# Mutating a minibinder against a bacterial thioesterase

The starting design was a 69-residue minibinder, and its target was a bacterial thioesterase.

Target sequence: MEIRPGATAEVALTVTPDRTADVLGNRGVTVLATPFLVGLLEQAAGALIHPHLPPGASTVGTMVEMRHLAPTPVGMTVRARATLLETDGRRYLFAVEAWDEREKVAEGRHERFVIPSLAKFLERATQKIGAAAPPHPPPVRPGPAPREAH

Starting binder: METEIRIQLYPVNDDDDGSFVAKATVIRKDDDGETESDATIRQSPDDGSDAELFAAFQQAKAFLLKFPF

Modelled complex:
Amino acid sequence: MEIRPGATAEVALTVTPDRTADVLGNRGVTVLATPFLVGLLEQAAGALIHPHLPPGASTVGTMVEMRHLAPTPVGMTVRARATLLETDGRRYLFAVEAWDEREKVAEGRHERFVIPSLAKFLERATQKIGAAAPPHPPPVRPGPAPREAH
Amino acid sequence: METEIRIQLYPVNDDDDGSFVAKATVIRKDDDGETESDATIRQSPDDGSDAELFAAFQQAKAFLLKFPF
Repeated sequence: MEIRPGATAEVALTVTPDRTADVLGNRGVTVLATPFLVGLLEQAAGALIHPHLPPGASTVGTMVEMRHLAPTPVGMTVRARATLLETDGRRYLFAVEAWDEREKVAEGRHERFVIPSLAKFLERATQKIGAAAPPHPPPVRPGPAPREAH
Repeated sequence: METEIRIQLYPVNDDDDGSFVAKATVIRKDDDGETESDATIRQSPDDGSDAELFAAFQQAKAFLLKFPF
């Protein structure tokens, strides 16, 4: 019932044009963007531990160390694997890695912490709506977002 | 080109108030050499430390959008 160090999970992503560096402002670079690869590694770690959480619990990331080693063009599939290295039941440390169809494209470590009550976490996050107006972004409205990264 | 990424949370050393920082570091190596870029986000806790951890980590991750590949 309890997961142990050495347990693994894998998730996959087929690279589409909307997940490339081109979309994130590096024009013409039609390969998987680094931020989306980081997200895939997080998904692998989450997939490993989510089935073992009590009802109503979740996790959040607290650390990523990784290297993006090689580009993956549109049309290829990337597979990410998380391997549990250690845990005390609240903190989970993973080795993370990814491959495309030709080679390894990422390696590193990732850490997640258990949130005991997702509902309470979400309640606090939404209290900002009622408490004070957040600073407005520059006059540009959401929807047509600027292409520049900040 | 190779990109190394580190995002980590640290307690602030003078942290009687429970403050912490999220630090994002990106190192990129290309034909011209190696560059390092950093961002630091400081959070002061309210009374919900899980939400503050999440917010700090997400803000640090947003820094990665400047390094698409």

The binder's first strand ran antiparallel to the target strand spanning Val60 to His68, joined to it by backbone hydrogen bonds. Its helix lay across target Phe121, Val60, Glu42, Val38 and Pro35. At its tail, Pro68 and Phe69 settled among target residues including Ala21, Asn26, Val31 and Thr34.

All structures and changes in binding described here were computed, not measured. Each mutant was compared with the parent sequence, meaning the best design up to that point.

## Glu4Leu and Ile5Trp

Of the parent sequence and the Glu4Leu/Ile5Trp mutant, the parent was predicted to be the far better binder. On the first strand, Glu4 had rested against target Arg67, while Ile5 touched target Thr34 and Met66. The mutant could not be placed reliably. Tryptophan may have been too bulky, though leucine also removed a negative charge beside the arginine.

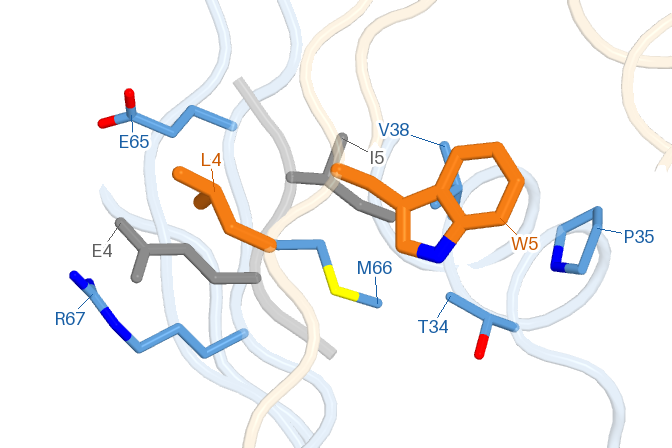
Ile5Trp and Glu4Leu near target Thr34, Met66 and Arg67, with old side chains in gray, new ones in orange and target residues in blue. Here and below, any dashes link polar atoms that lie close in one sampled model; some don't hold up in repeat predictions, and the text doesn't count them.

## Leu9Phe and Ala62Glu

The Leu9Phe/Ala62Glu mutant was expected to bind much more weakly. Leu9 had leaned on target Thr62, whereas the binder's helical Ala62 had no lasting contact. No dependable binding arrangement emerged, so crowding by the new ring remained only one possible cause.

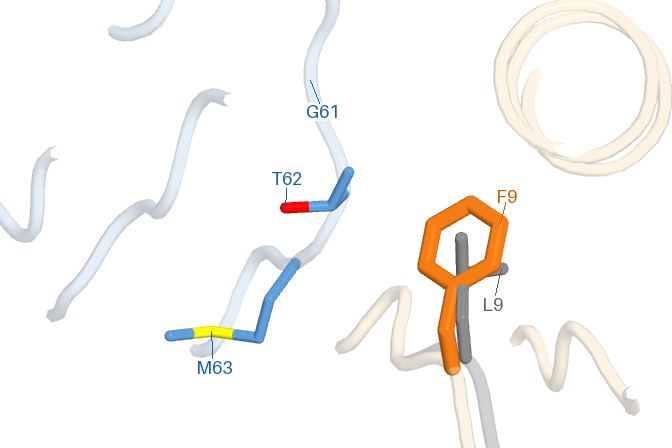
Leu9Phe near target Gly61, Thr62 and Met63, with the mutant laid onto the earlier design's pose.

## Leu9Val and Ala56Ile

Carrying Leu9Val and Ala56Ile, the binder was predicted to bind better than the parent sequence. Val9 still touched target Thr62 and added a backbone hydrogen bond to it, while helix position 56 stayed off the interface. The binder shifted, bringing its Leu53 against target Val60 and Thr62. Valine is compact and favors strands, so it may have allowed closer pairing. Both mutations were kept.

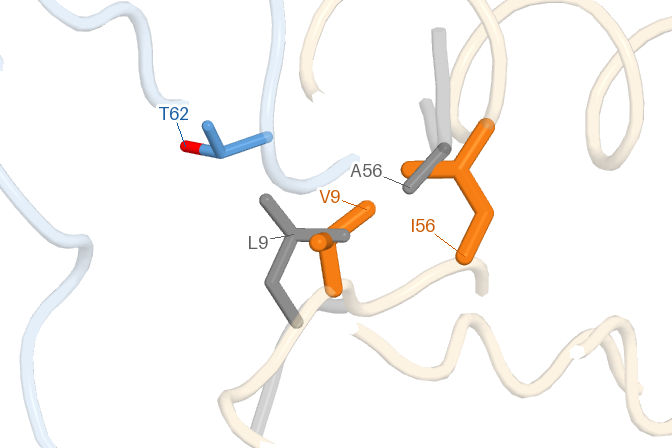
Leu9Val and Ala56Ile, shown with target Thr62.

## Arg6Lys and Phe69Leu

Between the Arg6Lys/Phe69Leu mutant and the parent sequence, neither had a clear predicted advantage. Lys6 only grazed target Glu65, where arginine had formed a salt bridge. Leu69 still met target Val31 but lost target Asn26, His68, Ala70 and Pro71. The contacts did not explain why these losses cost so little. The parent was retained.

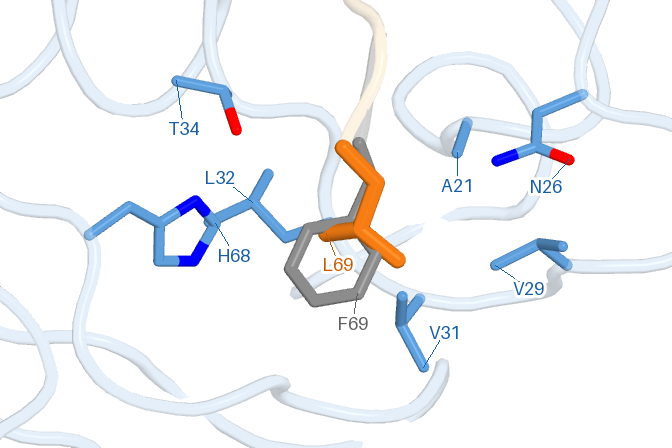
Phe69Leu among target Asn26, Val31 and His68.

## Glu2His and Pro68Phe

The Glu2His/Pro68Phe mutant was computed to bind the target less well. His2 remained beside target Arg67 and Leu69 but lost the salt bridge to the arginine. In the tail, Phe68 gave up proline's hydrogen bonding to target Thr34, and the binder's Phe69 lost its bond to target Asn26. Either end could have been responsible.

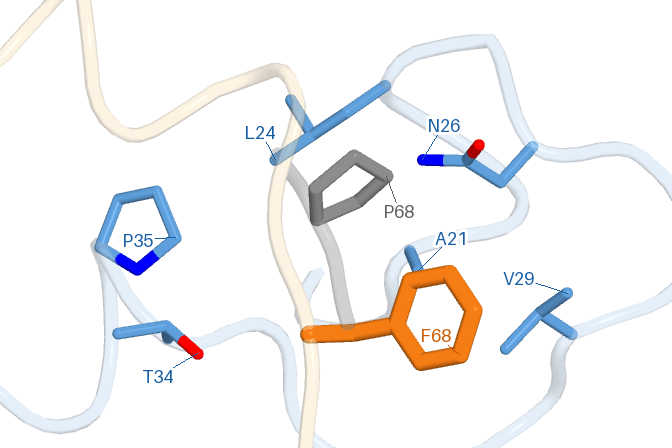
Pro68Phe near target Ala21, Asn26, Val29 and Thr34.

## Glu52Asp and Phe54Tyr

With Glu52Asp and Phe54Tyr in its helix, the binder improved on the parent sequence in predicted binding. Position 52 had no persistent target contact either way, and Tyr54 lay against target Val60 and Phe121 just as phenylalanine had. These unchanged contacts left the gain unexplained. The mutant became the parent.

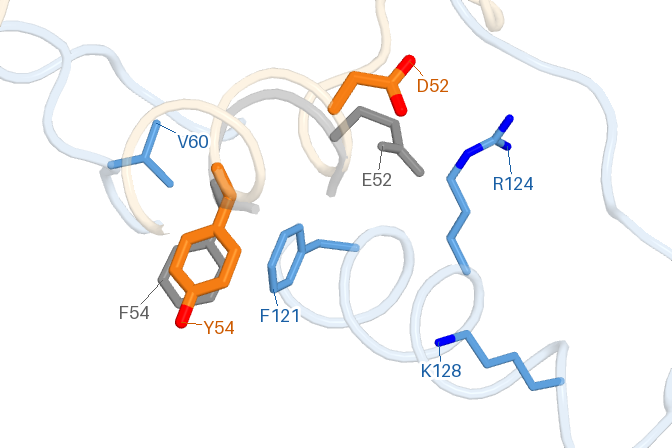
Phe54Tyr and Glu52Asp, shown with target Val60, Phe121, Arg124 and Lys128.

## Phe57Tyr and Phe69Tyr

Of the parent sequence and the Phe57Tyr/Phe69Tyr mutant, the better predicted binder was the mutant. Tyr57 kept its ring against target Gly61, Thr62 and Met63 and gained a hydrogen bond to target Glu42. Tyr69 reproduced the existing tail contacts. A hydroxyl reaching a carboxylate was a plausible source of the gain, although neither mutation was tested alone. Both were carried forward.

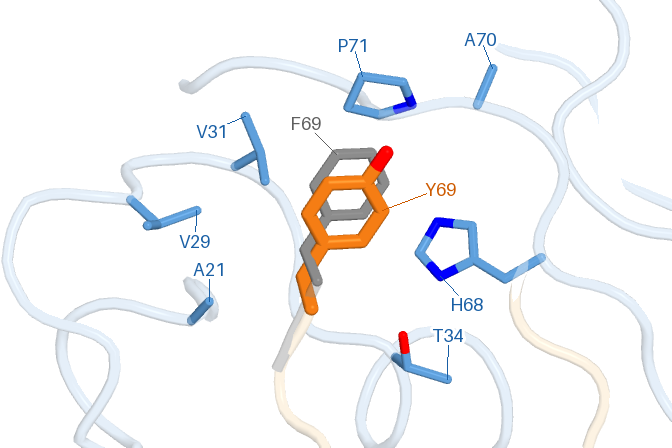
Phe69Tyr beside target Val31, His68 and Pro71.

## Ile5Trp and Tyr54Leu

The Ile5Trp/Tyr54Leu mutant was predicted to bind far worse. Trp5 kept the backbone bond to target Met66, but its side chain moved from target Val64 and Met66 toward Thr34 and Pro35. The binder's Leu64, Leu65 and Pro68 each lost a contact, suggesting that the indole wedged them away. Leu54 still reached target Val60 and Phe121, though losing the aromatic ring may also have mattered.

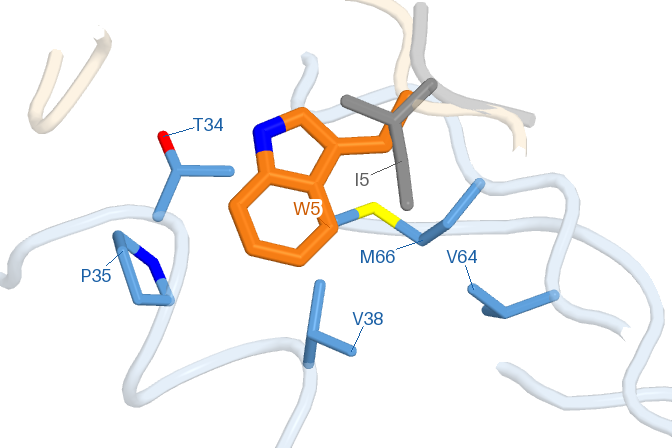
Ile5Trp among target Thr34, Pro35, Val38, Val64 and Met66.

## Gln43Lys and Ala51Ser

Carrying Gln43Lys and Ala51Ser, the binder was expected to bind much like the parent sequence. Position 43, on the third strand, stayed clear of the target. In the helix, Ser51 kept alanine's contact with target Phe121 but not with Arg124, so a small polar residue seemed tolerable there. Neither mutation was adopted from this mutant.

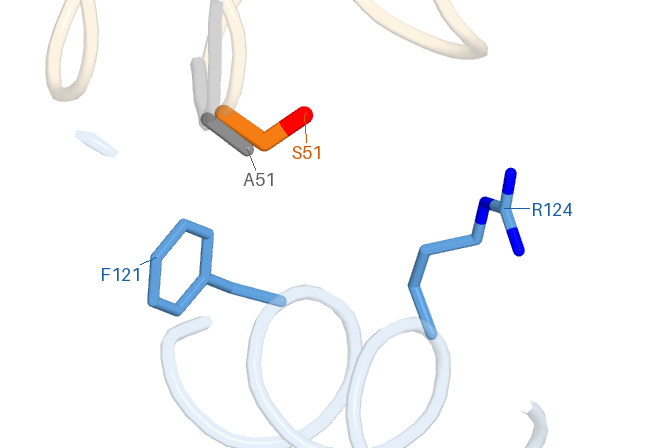
Ala51Ser beside target Phe121 and Arg124.

## Ala51Ile and Pro68Asn

Against the Ala51Ile/Pro68Asn mutant, the parent sequence was by far the stronger predicted binder. Ile51 added a contact with target Ala125. Asn68 hydrogen-bonded to target Asn26 but lost target Leu24 and the backbone bond to Thr34, and the binder shifted. A more flexible tail or a crowded helix could each account for the decline.

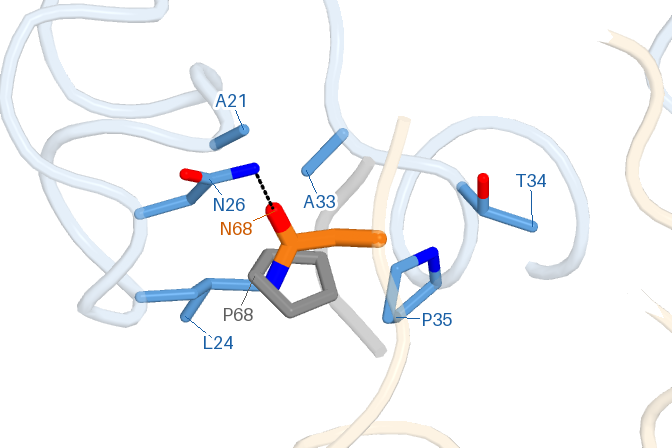
Pro68Asn near target Ala21, Leu24, Asn26 and Thr34.

## Gln8Glu and Tyr57Lys

The Gln8Glu/Tyr57Lys mutant was computed to bind much more poorly. Gln8 had touched target Met63, and Tyr57 had bridged target Glu42 and the strand. The mutant had no trustworthy placement. Lysine probably could not replace the ring's flat packing surface, and Glu8 may have been repelled by target Glu65.

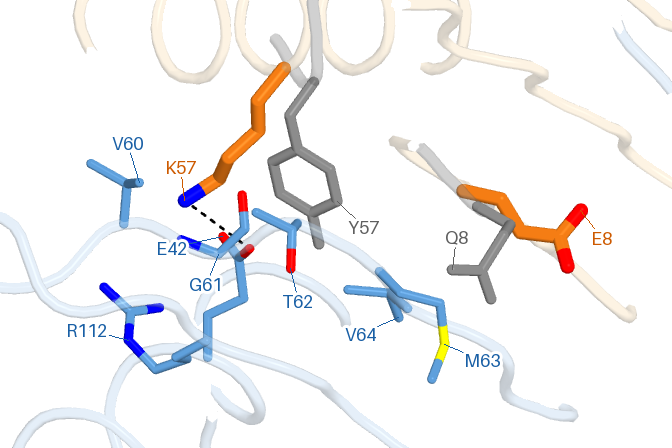
Tyr57Lys and Gln8Glu near target Glu42, Gly61, Thr62 and Met63.

## Gln8Arg and Gln43Lys

With Gln8Arg and Gln43Lys, the binder was predicted to outperform the parent sequence. Arg8 stayed against target Met63 and formed a salt bridge with target Glu65. Elsewhere, the binder's Asp47 traded its salt bridge with target Arg124 for a backbone hydrogen bond, and its Val9 and Ala51 lost some packing. Lys43 again made no contact and had appeared in a neutral mutant, making Arg8 the likelier contributor. Both mutations were kept.

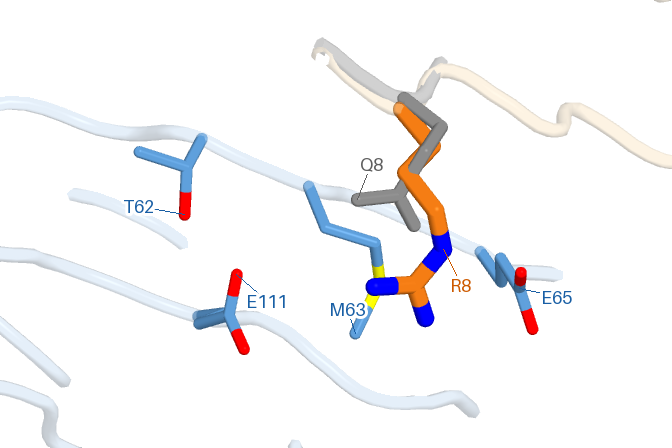
Gln8Arg beside target Met63 and Glu65.

## Phe20Val and Gly48Val

Of the parent sequence and the Phe20Val/Gly48Val mutant, the parent had much the better predicted binding. Phe20, on the second strand, had no regular target contact, and Gly48 had only brushed target Arg124. Neither valine engaged the target, yet the binder's Asp47 lost its bond to that arginine and its Leu53 left target Val60 and Thr62. Removing a large hydrophobic residue or a flexible loop glycine may have disturbed the binder's own shape.

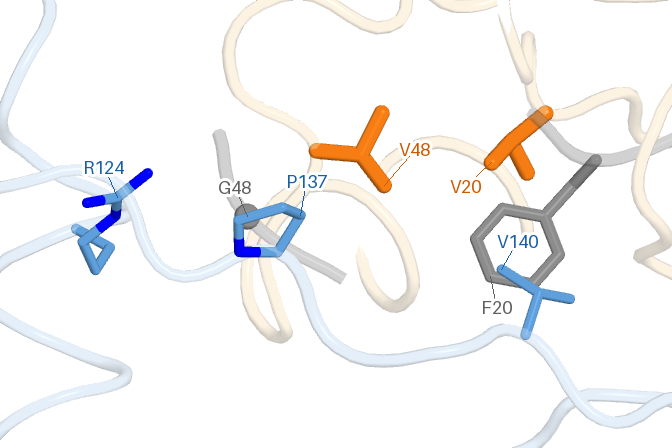
Gly48Val and Phe20Val, shown with target Arg124, Pro137 and Val140.

## Ile5Val and Asp47Glu

The Ile5Val/Asp47Glu mutant was expected to bind about equally well. Val5 preserved both packing and backbone bonding with target Met66. In the loop, Glu47 kept the hydrogen bond to target Arg124 and the salt bridge to target Lys128, adding some packing on the arginine. Both mutations conserved the original chemistry, and the parent sequence stood.

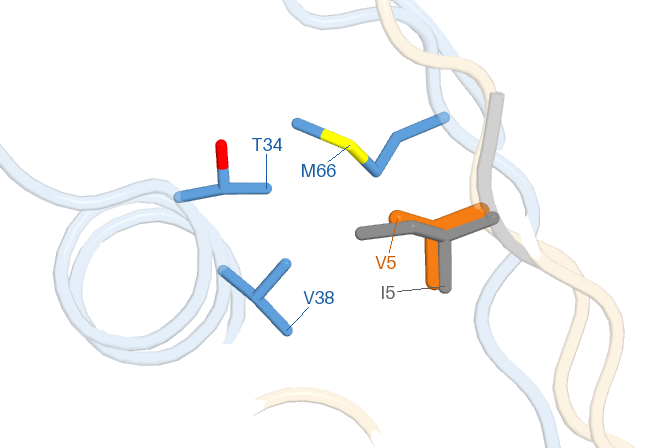
Ile5Val near target Thr34, Val38 and Met66.

## Leu64Ala and Pro68Leu

Carrying Leu64Ala and Pro68Leu, the binder fell far below the parent sequence in predicted binding. Ala64, late in the helix, no longer reached target Pro35 and Val38. Leu68 moved from target Ala21 and Leu24 onto Thr34 and Pro35. As the binder shifted, its Tyr69 took over the backbone bond to target Thr34 and released target Asn26. Lost hydrophobic packing and a displaced tail probably both contributed.

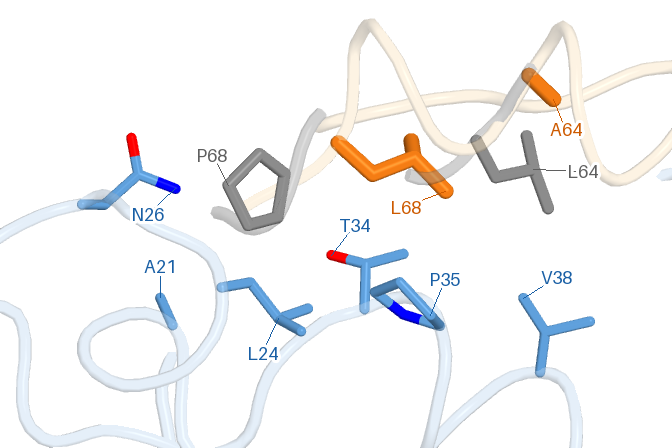
Pro68Leu and Leu64Ala near target Ala21, Leu24, Thr34, Pro35 and Val38.

## Thr3Ser and Asp47Arg

Neither the Thr3Ser/Asp47Arg mutant nor the parent sequence was clearly the better predicted binder. Ser3 retained the backbone bond to target His68. Arg47 lost the salt bridge to target Lys128 but lay along target Arg124 and Ala125 and hydrogen-bonded to the backbone of target Gln127. This loop apparently accommodated either charge. The parent was unchanged.

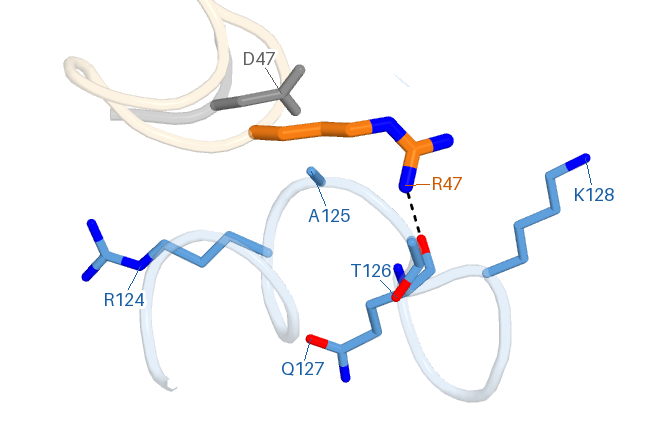
Asp47Arg near target Arg124, Ala125, Gln127 and Lys128.

## Arg6Gln and Ile7Phe

The Arg6Gln/Ile7Phe mutant was predicted to bind worse than the parent sequence. Gln6 sat against target Arg67 instead of Glu65. Backbone pairing slipped by two residues: position 7 moved from target Val64 to Met66, and the binder's Ile5 replaced its Thr3 opposite target His68. The larger ring or the lost charge may have disfavored the original alignment.

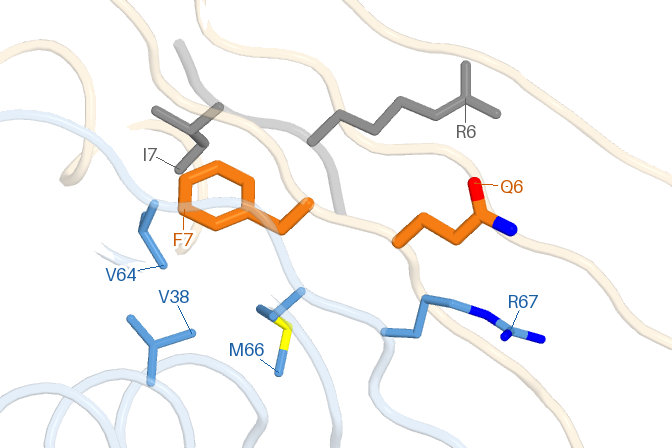
Ile7Phe and Arg6Gln near target Val64, Met66 and Arg67, with the old binder laid onto the new pose.

## The final design

The best design was the Gln8Arg/Gln43Lys mutant, which also carried Leu9Val, Glu52Asp, Phe54Tyr, Ala56Ile, Phe57Tyr and Phe69Tyr. It was predicted to bind far better than the starting design, with a confidently modelled interface.

Final binder: METEIRIRVYPVNDDDDGSFVAKATVIRKDDDGETESDATIRKSPDDGSDADLYAIYQQAKAFLLKFPY

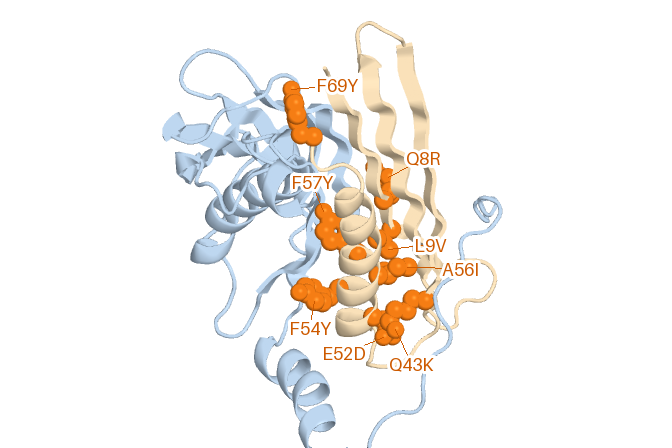
The final complex, with the target in pale blue, the binder in pale orange and side chains that differ from the start as orange spheres.

## What the target wants from a binder

Because mutations came in pairs, preferences at single positions remained inferences. The predictions favored a strand whose positions 3, 5, 7 and 9 paired with target His68, Met66, Val64 and Thr62. Compact, branched side chains suited positions 5, 7 and 9, and every mutant with an aromatic residue there fared worse. Glu2 and Arg8 complemented the charges of target Arg67 and Glu65.

Along the helix, the predictions favored a small residue at 51, Leu53 and Tyr54 against target Val60, Tyr57 and Lys61 engaging target Glu42, and Leu64 and Leu65 covering the hydrophobic patch around target Pro35. In the tail, they favored Pro68 bonded through its backbone to target Thr34, followed by tyrosine, although position 69 also tolerated leucine. Binder position 47 was permissive.

The changes to avoid, by these predictions, were adding bulk at strand positions 5, 7 and 9, replacing Pro68, removing the rings at 54 and 57, shrinking Leu64, and swapping out Phe20 and Gly48 together, since residues with little target contact may still support the binder's fold.